Minibinder variants against a Peptoniphilus DUF2513 domain-containing protein

The target was a DUF2513 domain-containing protein from Peptoniphilus.

Target sequence: MIILKRDLDLIRDMLIKIEDLTPSKEVTLEDFLELSSDKDKLYYHLELIIDNNFISYKAMPCMGAKYNLFIIHRLTSQGHDYLDSVRDPGIYKETKSKIGSLVKSCSLAVFQATAESVIKSHLGI

Starting binder sequence: SLTFKGKVIALAAEMAERAARVSPPLSNVFQDLEQLARSVPEDSPTLKTFKDVATQIFSSRFGPEEARRLVEAVMG

Co-folded model of the target and the binder:
Amino acid sequence: MIILKRDLDLIRDMLIKIEDLTPSKEVTLEDFLELSSDKDKLYYHLELIIDNNFISYKAMPCMGAKYNLFIIHRLTSQGHDYLDSVRDPGIYKETKSKIGSLVKSCSLAVFQATAESVIKSHLGI
Amino acid sequence: SLTFKGKVIALAAEMAERAARVSPPLSNVFQDLEQLARSVPEDSPTLKTFKDVATQIFSSRFGPEEARRLVEAVMG
């Protein structure tokens, strides 16, 4: 049995794709299939993104389907702030290093707060 | 007296309480760190990471002097 845990790389890649395609294109789960062929994994990480209010979206129930249909309209300001804090590969790598082995179990809020503190340290503030 | 794990948990809990007065989202960050610290064994090397990360986040919001005073008070 595979235990679903936070995959920070996947979340970052999903948010980048949403930023690149929206608002001119509405994004659905199928737009993430090149990132992972595991729909359970994609859905789990989409729910984590939703829990953090990173996207503006509509969820529609589908009869007989395991998952709702999600139509993603754009990143929210919170989603942009998160992505801005983790986008730079150097900042992202350093933040993962500071969190260490907890990178797979820490919340996005903890990871974002850590990344922001790393950015501030580089700016001398 | 508290163990190191117990002190790290207490530190995160105190930081959450102080953050709650000015930033509920930041308080949730410290509550998350508290729960992560509770989830590891007493001798886990990860406990130092929890302490260091919590202290860095607290310092970035409340300043290094306030962070030092709180860490000293709780960790002794």

All structures and binding effects reported here came from computational prediction, not from measurement.

Trial 1 introduced I57F into helix 3 of the starting binder, which served as the first baseline. Predicted binding strength was far lower than for the baseline, and the mutation was dropped. The binder's Ile57 had rested against Ala113 and Thr114 on a target helix. The variant could not be placed reliably on the target, so its contacts were unknown, but an aromatic ring may have been too large for this spot.

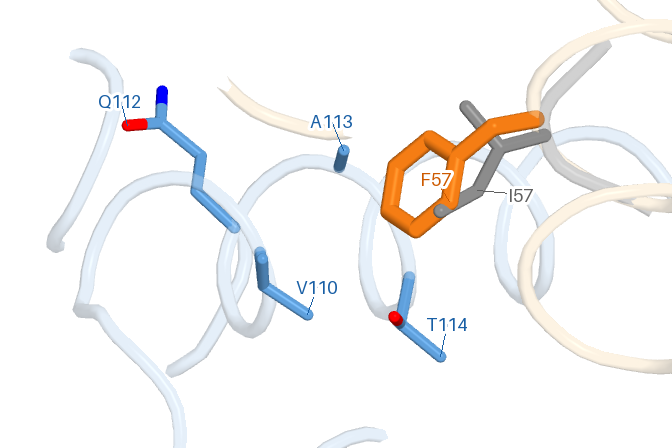
I57F overlaid on the baseline pose, with the old side chain in gray, the new one in orange, and target Val110, Gln112, Ala113 and Thr114 in blue. Throughout, dashed lines are the polar contacts of just the one model drawn; the text goes by what most predictions agree on, which may be fewer bonds.

With S60T, in trial 2, the binder ranked alongside the baseline in predicted binding, and serine was retained. Ser60, in binder helix 3, had formed a backbone hydrogen bond with target Lys120. Threonine instead lay against Lys120 and hydrogen-bonded to target Ser117, apparently an even trade.

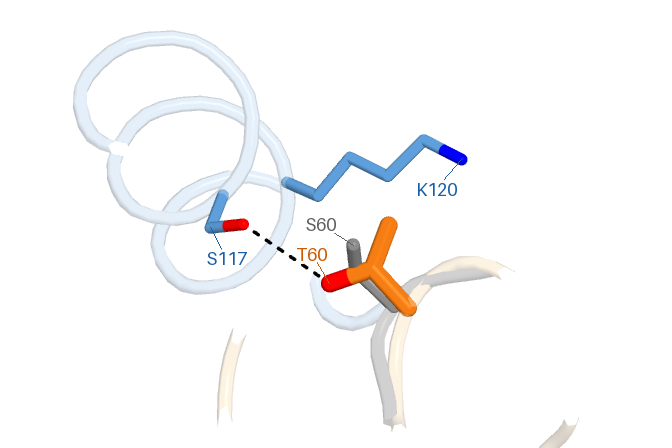
S60T beside target Ser117 and Lys120.

Trial 3 tested V53S, which was very harmful to modelled binding and was discarded. Val53, in binder helix 3, had only grazed target Lys98 and Thr114, yet the serine variant gave no dependable bound structure. Such light contacts did not explain so large a loss. Valine may have helped exclude water or support its own helix in a way that a small polar residue could not.

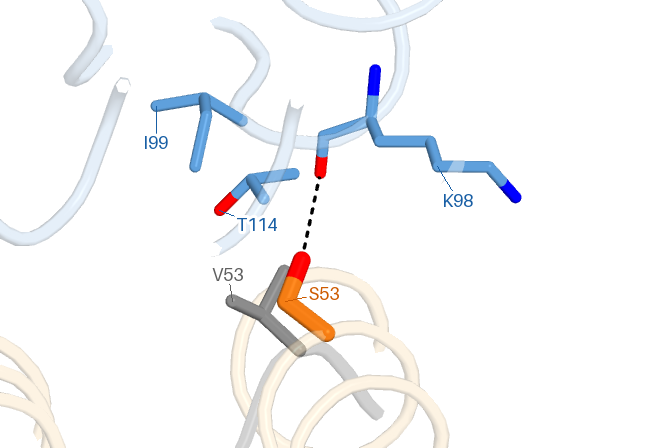
V53S with target Lys98, Ile99 and Thr114.

In trial 4, S60Y left the binder's predicted hold on the target looser than the baseline's, and it was not kept. Tyrosine leaned on target Lys120 without the backbone hydrogen bond seen with serine. Threonine had also given up that bond at no cost, so the likelier problem was the bulk of the ring or the lack of a replacement hydrogen bond.

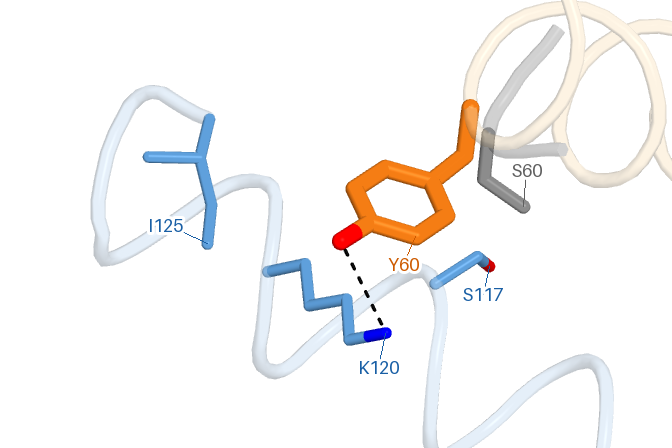
S60Y near target Ser117, Lys120 and Ile125.

Trial 5 combined L33V/T49S. The model suggested that the pair hindered recognition of the target, so the baseline stood. In binder helix 2, Val33 still met target Val110, as leucine had. In helix 3, Ser49 scarcely reached target Ile99, against which threonine had packed. Each mutation removed a carbon next to a hydrophobic target residue, which plausibly loosened the fit, but their effects could not be separated.

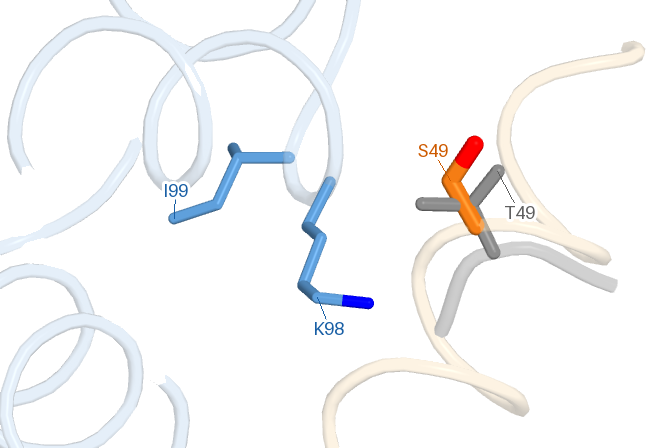
T49S with target Lys98 and Ile99.

The T46D variant of trial 6 was predicted to bind far more avidly than the baseline, and it became the new baseline. Thr46, in binder helix 3, had sat against Leu102 in a target loop. Aspartate preserved that contact and added a hydrogen bond to target Ser101, while binder Thr49 also gained contact with Leu102. A carboxylate is a good hydrogen-bond acceptor, and this one may have seated the helix more snugly against the loop.

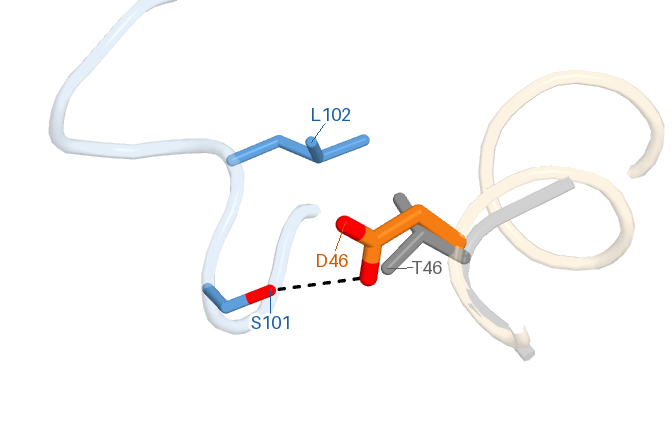
T46D beside target Ser101 and Leu102.

Trial 7 added V29S/D32P in binder helix 2. Computed binding strength fell far below that of the T46D baseline, and neither mutation was kept. Val29 had nestled among target Ala109, Val110 and Ala113, while Asp32 had hydrogen-bonded to target Ser107 and touched Val110. No trustworthy binding arrangement emerged for the variant. Serine is a poor match for a nonpolar patch, and proline both removes the carboxylate and tends to disrupt helices, so either could have been responsible.

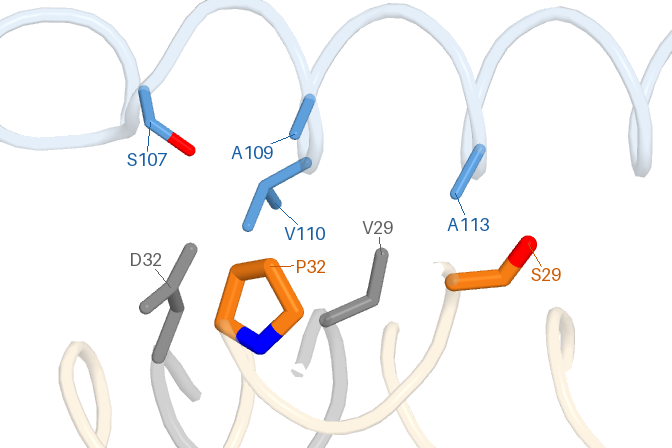
V29S/D32P with target Ser107, Ala109, Val110 and Ala113.

With P25R, in trial 8, the binder ranked above the baseline in predicted binding, and the mutation was carried forward with T46D. Pro25, in binder helix 2, had made no consistent contact with the target. Arginine formed a salt bridge with target Glu116. Its long, positively charged side chain probably helped by extending the interface to this acidic residue, although removing proline might also have affected the helix.

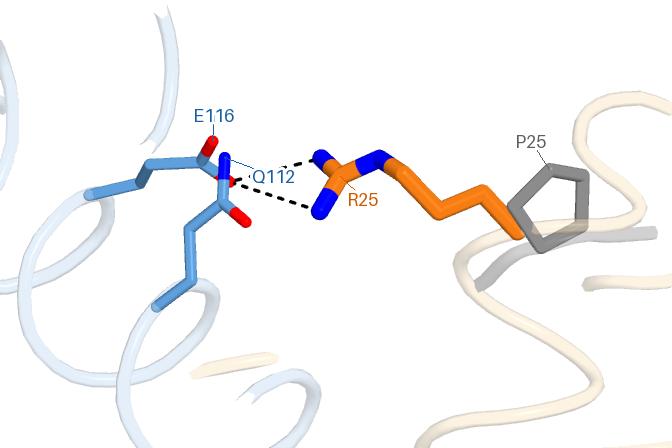
P25R near target Gln112 and Glu116.

Trial 9 tested Q56T, which was inconsequential for modelled binding and was not adopted. Gln56, in binder helix 3, had lain against target Lys98 and Ser117 and hydrogen-bonded to both. The shorter threonine only brushed Ser117. The glutamine's hydrogen bonds therefore seemed to bring little net benefit, perhaps because water could satisfy the same groups about as well.

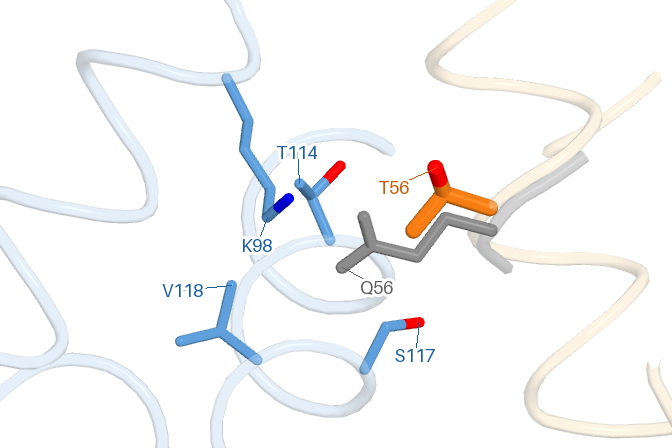
Q56T with target Lys98, Thr114, Ser117 and Val118.

In trial 10, D32F left the predicted hold on the target much looser than the baseline's, so aspartate stayed. Phenylalanine made contact with target Ser107 and Val110 but could not reproduce the hydrogen bond from Asp32 to Ser107. One turn along helix 2, binder Leu36 also lost its contact with target Ser105. This loop appeared to suit a compact polar partner, and the ring may have displaced the neighboring packing.

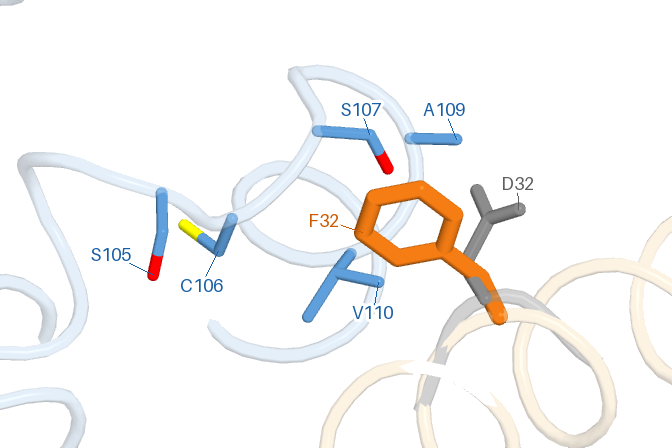
D32F beside target Ser105, Cys106, Ser107, Ala109 and Val110.

Trial 11 paired D32S/L33K. The model suggested that these mutations severely hindered recognition of the target, and both were dropped. In the baseline, binder Asp32 had bonded to target Ser107, and both it and Leu33 had touched target Val110. The variant's position on the target was too uncertain to assign contacts. Serine may have been too short to keep the bond, or lysine may have put a charge against a hydrophobic surface, but neither was tested alone.

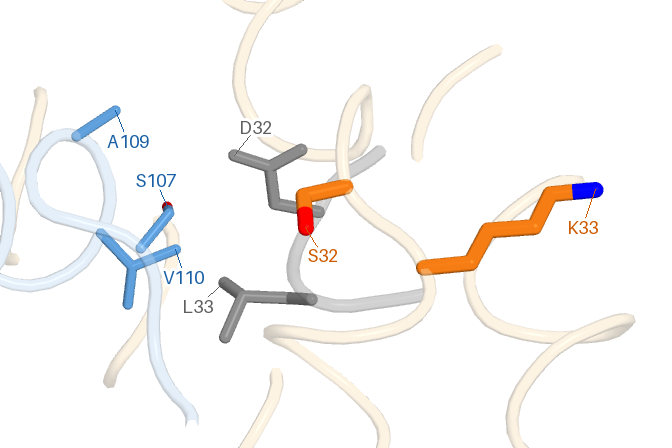
D32S/L33K overlaid on the baseline pose, with target Ser107, Ala109 and Val110.

The S60A variant of trial 12 was expected to bind about as well as the baseline, which remained unchanged. In this baseline, binder Ser60 rested on target Ser117. Alanine did the same and also made a backbone hydrogen bond with target Lys120. Taken with the threonine and tyrosine results, this suggested that small size mattered more at position 60 than a hydroxyl group.

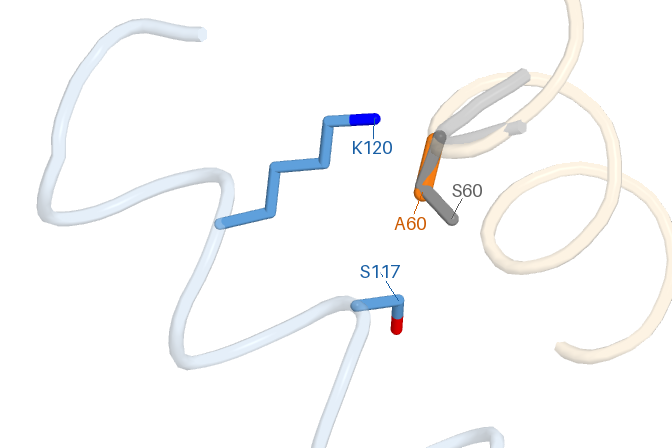
S60A beside target Ser117 and Lys120.

Trial 13 introduced Q56I/A73R. Predicted binding strength was level with the baseline, and the pair was set aside. Ile56 lost the glutamine's hydrogen bonds to target Lys98 and Ser117 and made only glancing contact with them. Position 73, in binder helix 4, had no lasting contact with the target as either alanine or arginine. Unless the two mutations offset each other, the hydrogen bonds at position 56 again looked dispensable.

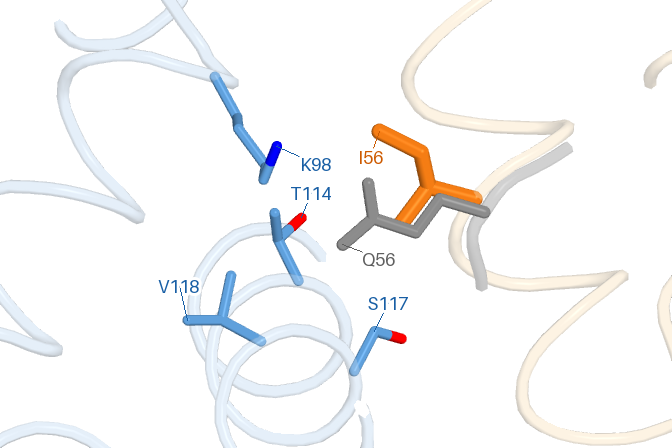
Q56I with target Lys98, Thr114, Ser117 and Val118.

With I57M, in trial 14, the binder ranked far below the baseline in predicted binding, and isoleucine was retained. Methionine kept the contacts with target Ala113 and Thr114 and even reached Val110, so the contacts alone did not account for the loss. Since phenylalanine had also fared badly, the site probably depended on the compact, branched shape of isoleucine as well as its hydrophobicity.

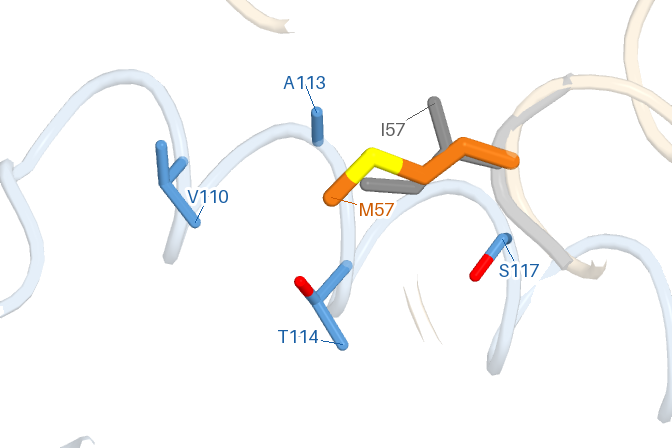
I57M near target Val110, Ala113, Thr114 and Ser117.

Trial 15 tested F50V/Q56L, both in binder helix 3. The pair was beneficial for modelled binding and joined P25R/T46D in the baseline. Phe50 had packed against target Leu102, which the smaller valine hardly reached. Leu56 stayed against target Lys98 and Ser117 without the glutamine's hydrogen bonds. Leucine may have suited the aliphatic stem of the lysine, or valine may have relieved crowding near the loop, but the gain could be credited only to the pair.

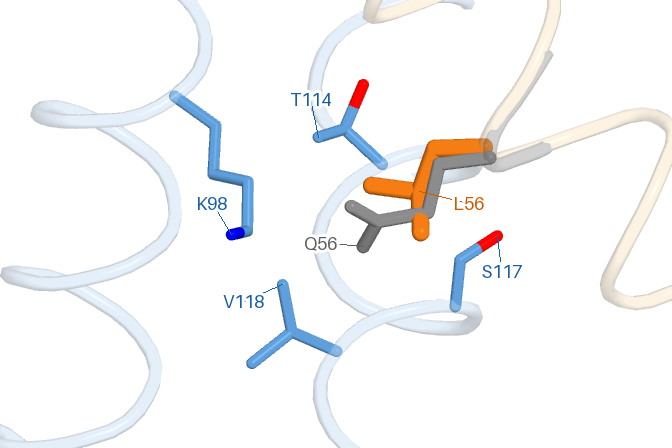
Q56L with target Lys98, Thr114, Ser117 and Val118.

In trial 16, L56F left the predicted hold on the target as it was, and leucine was kept. Phenylalanine covered target Lys98 and Ser117, as leucine had, and extended to Val118. The added contact brought no clear benefit, but position 56 evidently had room for a ring that its neighbor at 57 had not tolerated.

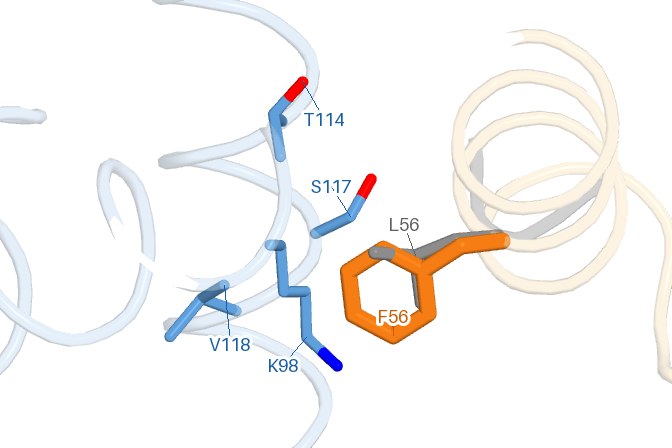
L56F beside target Lys98, Thr114, Ser117 and Val118.

The best design of the series carried P25R/T46D/F50V/Q56L. It ranked far above the starting binder in predicted binding, and its interface was modelled with confidence.

Final binder sequence: SLTFKGKVIALAAEMAERAARVSPRLSNVFQDLEQLARSVPEDSPDLKTVKDVATLIFSSRFGPEEARRLVEAVMG

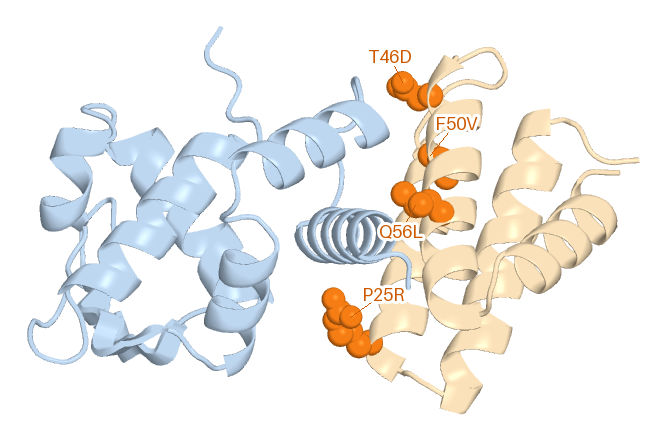
The whole final complex, with the target in pale blue, the binder in pale orange, and the side chains that differ from the start as orange spheres.

Overall, the predictions favored a binder that laid well-fitted aliphatic side chains against the target and flanked them with polar contacts. From binder helix 2, Val29 covered target Ala109, Val110 and Ala113, Leu33 met Val110, and Leu36 lay against Leu102, Ser105 and Cys106. From binder helix 3, Thr49 and Val53 met target Ile99, and Ile57 fitted against Ala113 and Thr114. Single mutations supported the importance of Val53 and Ile57, whereas Val29, Leu33 and Thr49 were changed only in pairs and Leu36 was never varied. The favored polar residues were aspartate at binder position 32 for target Ser107, aspartate at 46 for target Ser101, and arginine at 25 for target Glu116.

The predictions allowed more freedom at binder position 56, where leucine or phenylalanine did best in the company of Val50, and at position 60, where serine, threonine or alanine served equally. They argued against phenylalanine or methionine at 57, serine at 53, and the aromatic rings tried at 32 and 60. With less certainty about the individual cause, they also disfavored proline at 32 and polar or charged residues at 29 and 33.